Mutating a minibinder against a Listeria DUF2577 protein

The binder covers a largely hydrophobic surface on the DUF2577 domain-containing protein from Listeria. A loop near the target's N-terminus, rich in proline and phenylalanine, lies beside strands and loops that carry further nonpolar side chains and several acidic ones. Every structure and binding effect described here is a computed estimate, and none has been measured.

Target sequence: MRYEDINPAFDPLFENITTEQLHVIGVYAPETKVYISLNDGRRSSVTTDIGGLFEYDFETLNVGDVIKFSVKNGTTYDVFLEEKIRE

Starting binder, 82 residues: DSIISTKKYPYREVETKKGIKRAGGNLNKIKSGRYRLILIYEDGNNVRVAAPNGMSKNKKEAEKIAEILLKHLDKIVKKVYQ

Computed backbone of the complex, before any changes:
């Protein structure tokens, strides 16, 4: 279940990311590299499988942390989701 | 001025560790002219979107991508409800 103020028409995640839920599961286009940053730090990357699924595990998160998910578009990174840690 | 055209994909039942879930999808054109797949779970109570900012401006290419995603829909649903 996602927070009620999140528009599901733009939401690729299946669970909220919290200090106690550090495992991310989401969807994008198949076989697409997804870049993930914490507080605009160094980007990690994962690649979606043939079904468009990606997974990622954070080590530690704090309330107020900002997670950005992006895909590369030429020389830029197009953010498709920004998740602020609320709890 | 976007034209929203949809292609609806049939629901199916998926057995998961958290019970039987129903899932399907709708392909929509968004403002950018790109297409995205809205994944609909549990009779419309949960909605998720593959590639929220769009997959392709070419309708035939977007349909091929959507069919790939839906071909693996059971895997996606089982992963979500593991």
């Amino acid at each position: 279940m996602r927070y009620e103020d999140i528009n599901p028409a733009f939401d690729p995640l299946f669970e909220n990311i919290t200090t106690e839920q550090l495992h991310v599961i989401g969807v994008y286009a198949p076989e697409t590299k997804v870049y993930i940053s914490l507080n605009d730090g160094r980007r990690s990357s994962v690649t979606t499988d043939i079904g468009g699924l990606f997974e990622y595990d954070f080590e530690t998160l704090n309330v107020g942390d900002v997670i950005k998910f992006s895909v590369k578009n030429g020389t830029t990174y197009d953010v498709f989701l920004e998740e602020k840690i609320r709890e | 001025d976007s034209i929203i055209s949809t292609k609806k994909y049939p629901y199916r039942e998926v057995e998961t560790k958290k019970g039987i879930k129903r899932a399907g999808g709708n392909l929509n054109k968004i403002k950018s002219g790109r297409y995205r797949l809205i994944l609909i779970y549990e009779d419309g109570n949960n909605v998720r979107v593959a590639a929220p900012n769009g997959m392709s401006k070419n309708k035939k290419e977007a349909e091929k991508i959507a069919e790939i995603l839906l071909k693996h829909l059971d895997k996606i649903v089982k992963k979500v409800y593991q």

At the start, the binder's fourth and fifth strands meet target P8, A9, F10, F14, V27 and Y28. Its helix covers target F14, P30, I50, G51 and L53, and forms salt bridges to D49 and E55. All mutations are in the binder, and each variant is built on and compared with the current lead, initially this design.

The first variant is A51M+L69I. Binder A51, on the fifth strand, grazes target V27, while L69, on the helix, rests on target P30 and G51. Is it true that this pair would leave binding unaffected?

Prediction: No, binding would rise, and both mutations are carried forward. M51 has no steady partner, I69 retains only target P30, and binder I65 and I68 lose target P30 and I50 respectively. These contacts do not explain the gain, and neither mutation can be credited alone.

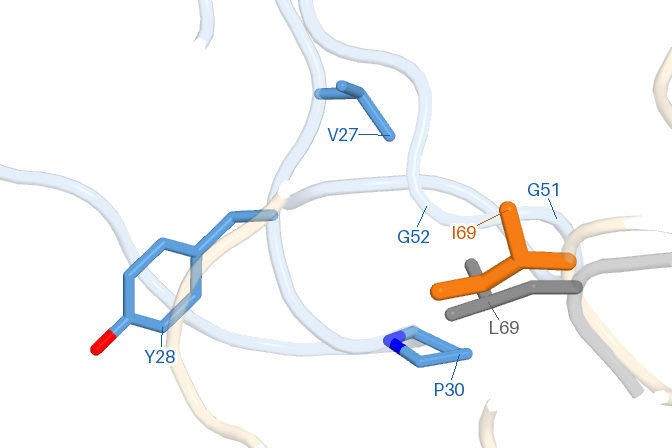
L69I near target V27, Y28, P30 and G51, with the old side chain gray, the new one orange and target residues blue. In every panel, a dashed line is a polar contact in that particular model; some don't hold up in repeat predictions, and the text doesn't count them.

Binder P52, on the fifth strand, lies against target Y28. For binding, is P52V an upgrade or a downgrade?

Prediction: An upgrade, and it becomes the current lead. Valine touches both target V27 and Y28, and binder I65 and I68 recover their lost contacts, although I38 leaves target A9. A beta-branched residue with a free backbone NH probably suits this strand better than proline.

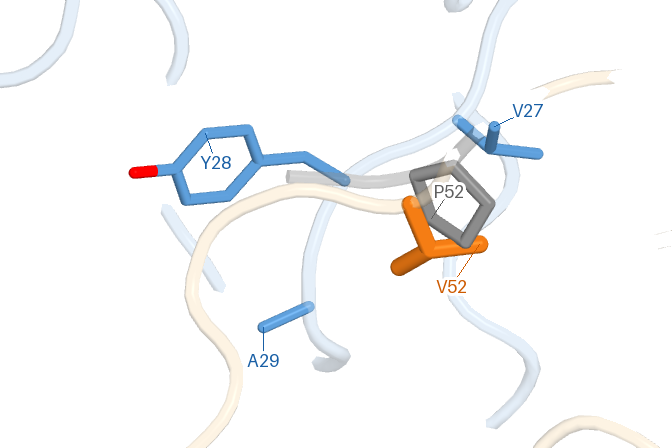
P52V with target V27, Y28 and A29.

On the helix, binder K79 touches target I25 and forms a salt bridge with E55. Where does K79N stand relative to the current lead?

Prediction: Far behind. Asparagine makes no lasting target contact. Short and neutral, it probably replaces neither lysine's reach nor its charge.

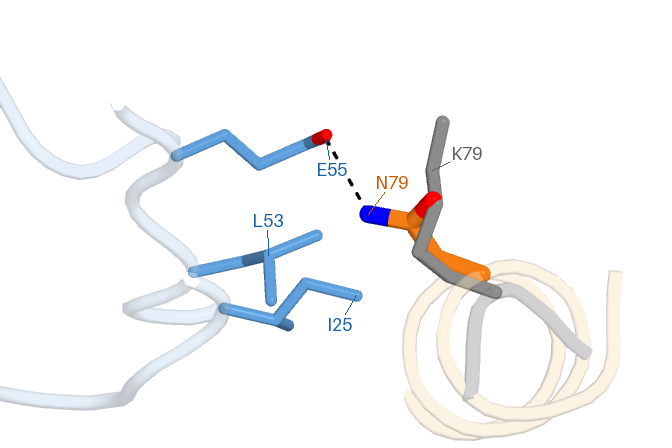
K79N with target I25, L53 and E55.

Binder loop residue N53 leans on target Y28 and shares a backbone hydrogen bond with A29. Is it true that N53I would leave binding unchanged?

Prediction: No, binding would drop. Isoleucine contacts target F10 and P12 instead, and binder L39 picks up target V27. The loop seems to rearrange, giving up a hydrogen bond that the new nonpolar contacts do not repay.

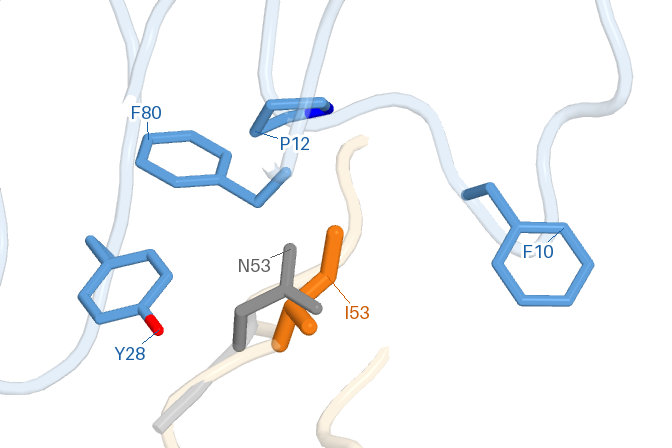
N53I with target F10, P12, Y28 and F80.

Binder I69 sits against target P30. Is I69H an upgrade or a downgrade for binding?

Prediction: A large downgrade. The complex cannot be modelled with confidence, so no new contacts can be assigned. A polar ring may fit poorly where an aliphatic side chain meets proline.

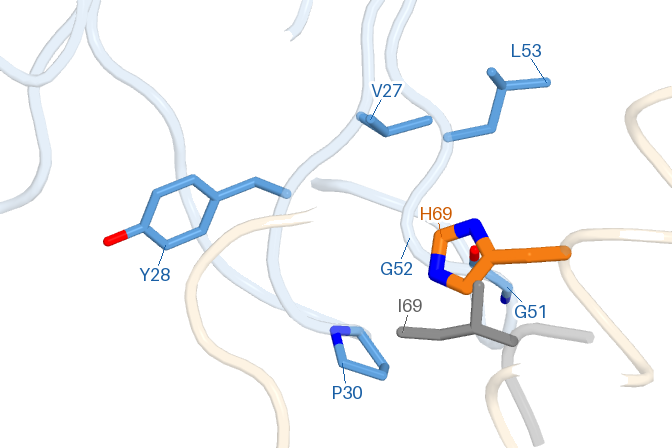
I69H with target V27, Y28, P30, G51 and L53.

Binder M51 now touches target A9 and F10, and its backbone hydrogen-bonds to that of D11. Where does M51A stand against the current lead?

Prediction: Ahead, so alanine is restored. It keeps the F10 contact and the backbone bond, while binder I38 regains target A9. Methionine appears unnecessary here, which hints that L69I supplies the first variant's gain, though the surroundings have since changed.

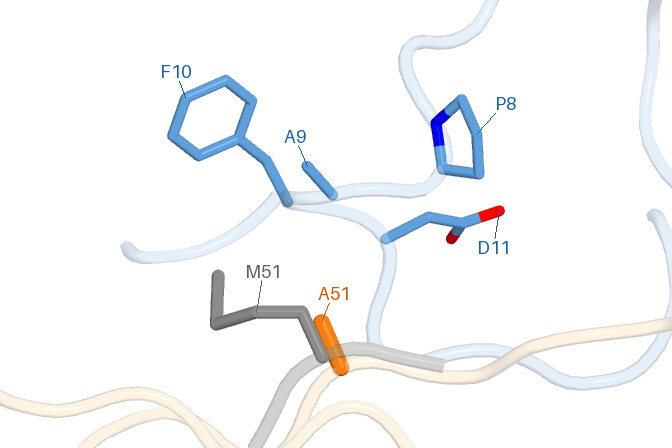
M51A with target P8, A9, F10 and D11.

With binder A51 against target F10 and bonded to the backbone of D11, is it true that A51L would leave binding unaffected?

Prediction: No, binding would drop sharply. Leucine lies on target V27 and Y28 instead, without the D11 bond, and binder R48 loses its hydrogen bond to target F14 and its salt bridge to E15. This suggests that the strand shifts out of alignment with the target loop.

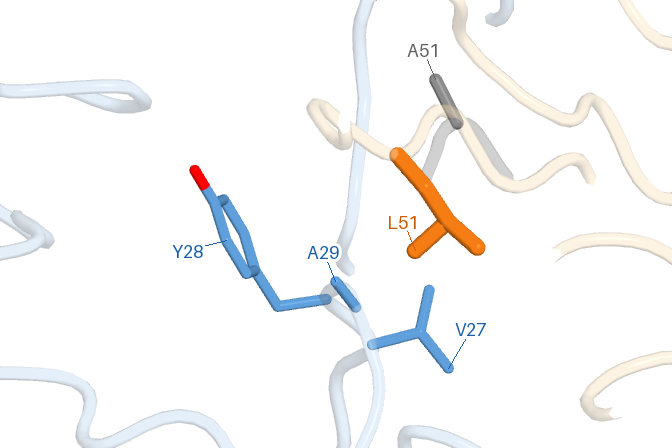
A51L with target V27, Y28 and A29, the old binder overlaid on the new pose.

Next door on the strand, binder A50 touches target F14. For binding, is A50F an upgrade or a downgrade?

Prediction: A steep downgrade. The ring reaches target L13 as well as F14, but binder Y41 loses target F14 and binder I69 loses target G51. Extra bulk probably wedges a close-fitting interface apart.

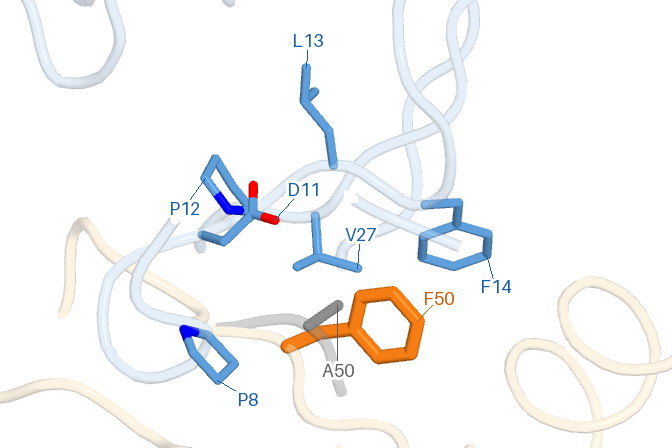
A50F with target P8, P12, L13, F14 and V27.

Binder G54, in a loop, only brushes target Y28 and A29. Would you tell me where G54P stands relative to the current lead?

Prediction: Well behind, by a large margin. Proline does settle against target Y28, so its contacts do not explain the loss. The loop may need a backbone shape that glycine allows and proline forbids.

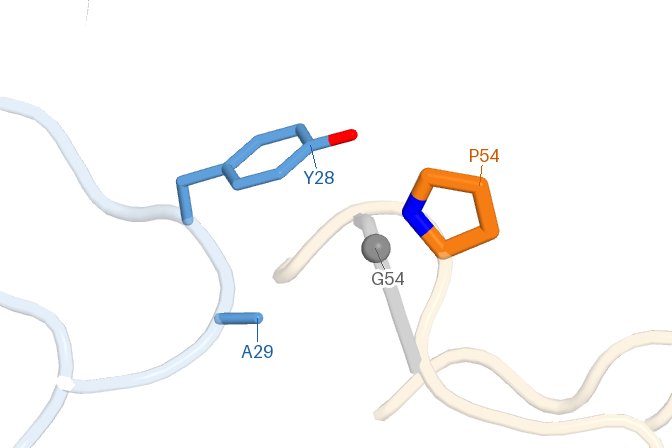
G54P with target Y28 and A29.

On the fourth strand, binder Y41 meets target F14. Is it true that Y41I would make no difference to binding?

Prediction: No, binding would rise, and this variant becomes the current lead. Isoleucine keeps the F14 contact, binder I3 and I30 reach target F10, and binder K75 reaches target L53, although R48 loses its hydrogen bond to the target backbone. A smaller hydrophobic side chain may let the surfaces settle closer.

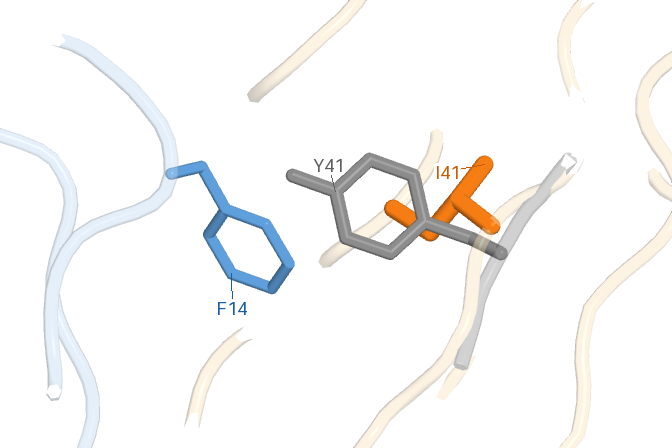
Y41I with target F14.

Binder V47, on the fifth strand, scarcely reaches target M1. Is V47M an upgrade or a downgrade for binding?

Prediction: Neither; a sideways move, so valine stays. Methionine also just skims target M1, and binder I3 and I30 lose target F10. The position seems too peripheral for added length to help.

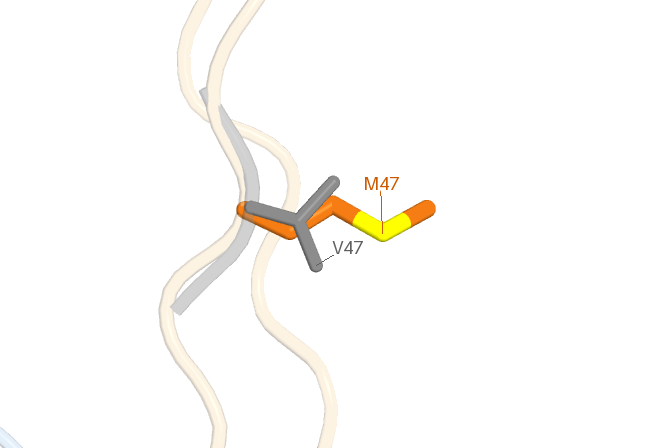
V47M, with no target residue close enough to be drawn.

Binder G54 lightly touches target Y28 and A29, while helix residue I76 rests on target F14 and L53. Where does G54V+I76W stand against the current lead?

Prediction: Far behind. V54 finds no steady partner, and W76 touches target G51 and L53 but leaves F14. Binder N53 and M55 gain contact with target A29, and V80 with target I25. However, the backbone bond from N53 to target A29 disappears, as do the contacts of R36 with target F10 and V52 with target Y28. Loop strain, crowding by tryptophan or both could be responsible.

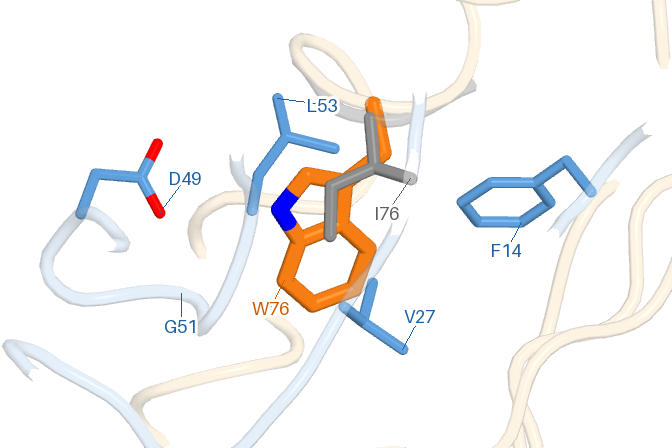
I76W with target F14, V27, D49, G51 and L53.

Binder R36, on the fourth strand, lies along target F10. Is it true that R36Y would leave binding unaffected?

Prediction: Yes, essentially unaffected, and arginine is retained. Tyrosine touches target A9 instead. Nearby contacts reshuffle: binder N53 gains a hydrogen bond to the backbone of target A9, for example, while binder I3 and A51 leave target F10. Gains and losses may cancel.

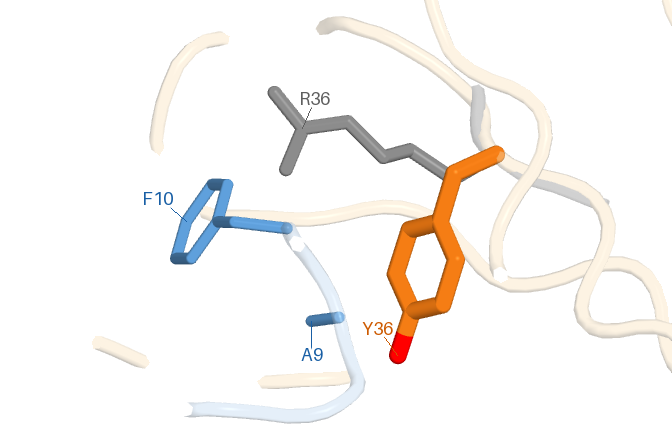
R36Y with target A9 and F10.

Binder P10 occupies a loop with no regular target contact. For binding, is P10D an upgrade or a downgrade?

Prediction: Neither, and the current lead stands. Aspartate finds no partner either, so its charge is probably too remote to matter.

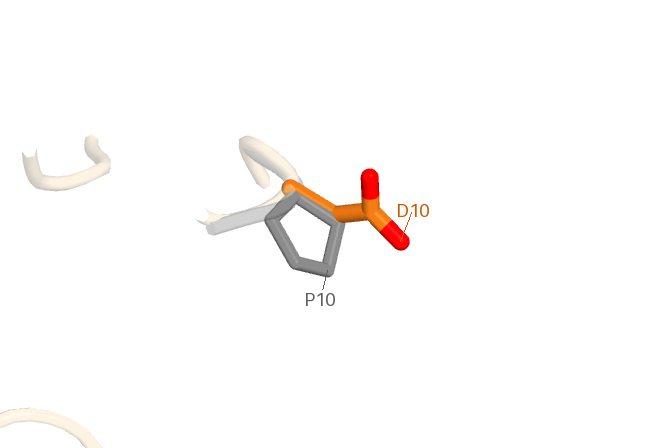
P10D, with no target residue within drawing range.

Binder A51 still contacts target F10 and pairs with the backbone of D11. Where does A51R stand relative to the current lead?

Prediction: Level with it, so alanine stays. Arginine keeps the D11 bond, touches target P8 and A9, and hydrogen-bonds to the P8 backbone. Binder R36 and R48 gain contacts while I3, I30 and I38 lose theirs. Size alone therefore cannot explain leucine's result; preserving the backbone pairing, as alanine, methionine and arginine can, seems more important.

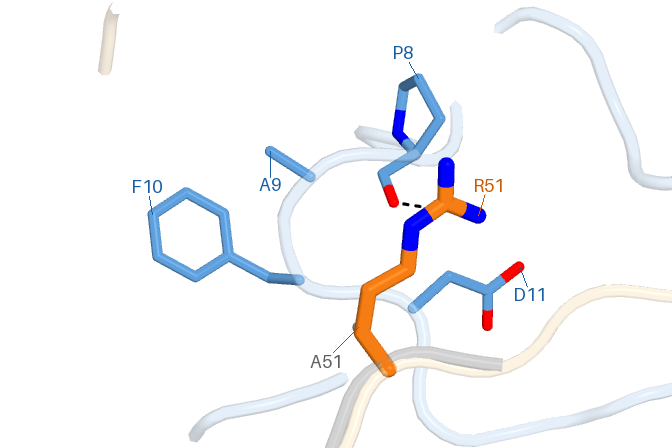
A51R with target P8, A9, F10 and D11.

On the same strand, binder V49 touches target P8. Is it true that V49Y would leave binding unchanged?

Prediction: Yes, essentially, and it is not adopted. Tyrosine also rests on P8, and binder R48 regains its hydrogen bond to the backbone of target F14. There appears to be room for a ring, but little reward.

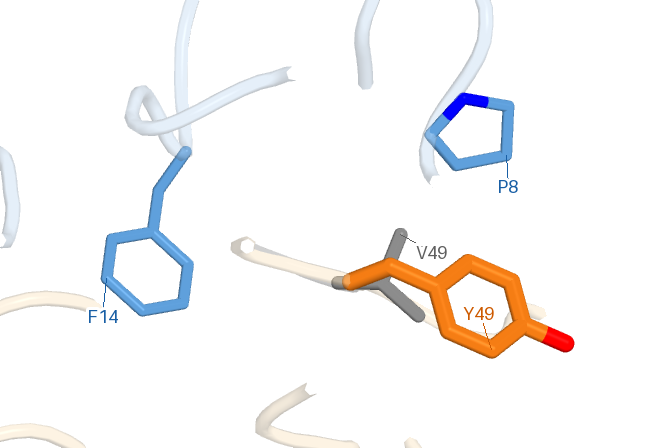
V49Y with target P8 and F14.

Binder I69 now covers target P30 and G51. Is I69V an upgrade or a downgrade for binding?

Prediction: A sideways move, and isoleucine stays. Valine holds both contacts, while elsewhere some packing shifts from target F10 to A9. Set beside histidine, this suggests that aliphatic character matters more than exact length.

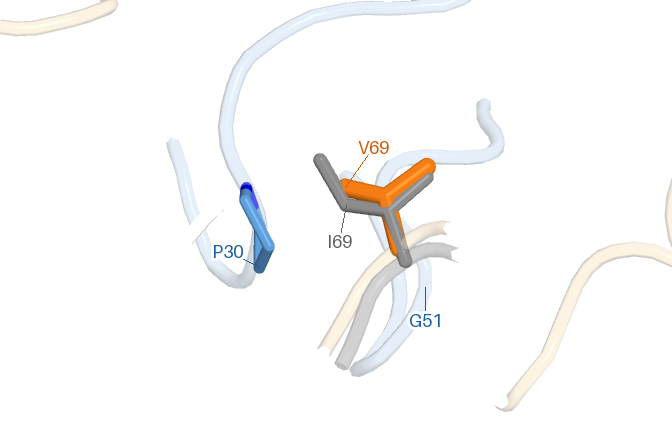
I69V with target P30 and G51.

At the binder's N-terminus, D1 makes glancing contact with target F10. Would you tell me where D1W stands against the current lead?

Prediction: Level, and it is not carried forward. Tryptophan merely grazes target N7, and binder A51 adds target A9. A probably mobile chain end gives the ring little to settle into.

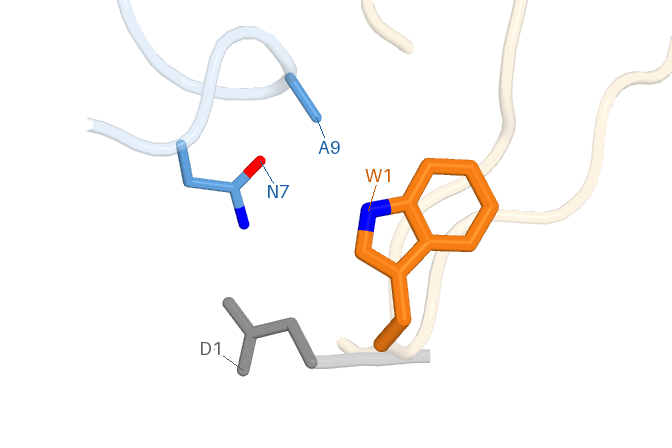
D1W with target N7 and A9, the old binder overlaid on the new pose.

The best design overall is Y41I+P52V+L69I, which is predicted to bind far better than the start.

Final sequence: DSIISTKKYPYREVETKKGIKRAGGNLNKIKSGRYRLILIIEDGNNVRVAAVNGMSKNKKEAEKIAEIILKHLDKIVKKVYQ

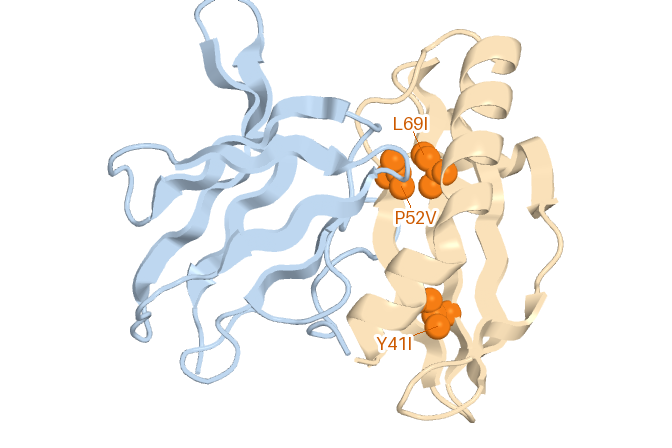
The whole final complex, with the target pale blue, the binder pale orange and side chains that differ from the start as orange spheres.

What does this target want from a binder? The predictions favor close nonpolar packing around its two loop phenylalanines. Binder L39, I41, A50, I76 and V80 surround target F14, while binder I3, I30, R36 and A51 meet target F10. Isoleucine is preferred to tyrosine at binder position 41, and alanine to phenylalanine at 50. Valine at 52 suits target V27 and Y28, and isoleucine or valine at 69 suits target P30 and G51.

The favored design also has backbone hydrogen bonds from binder A51 to target D11 and from binder N53 to target A29, with glycine following at 54. Long, positive side chains answer the target's acids: binder R48, K75 and K79 pair with target E15, D49 and E55 respectively, though only K79 is tested directly.

The predictions argue against leucine at binder position 51, isoleucine at 53, proline at 54, histidine at 69, asparagine at 79 and the G54V+I76W combination. The substitutions tried at 1, 10, 36, 47 and 49 are tolerated but bring no expected gain.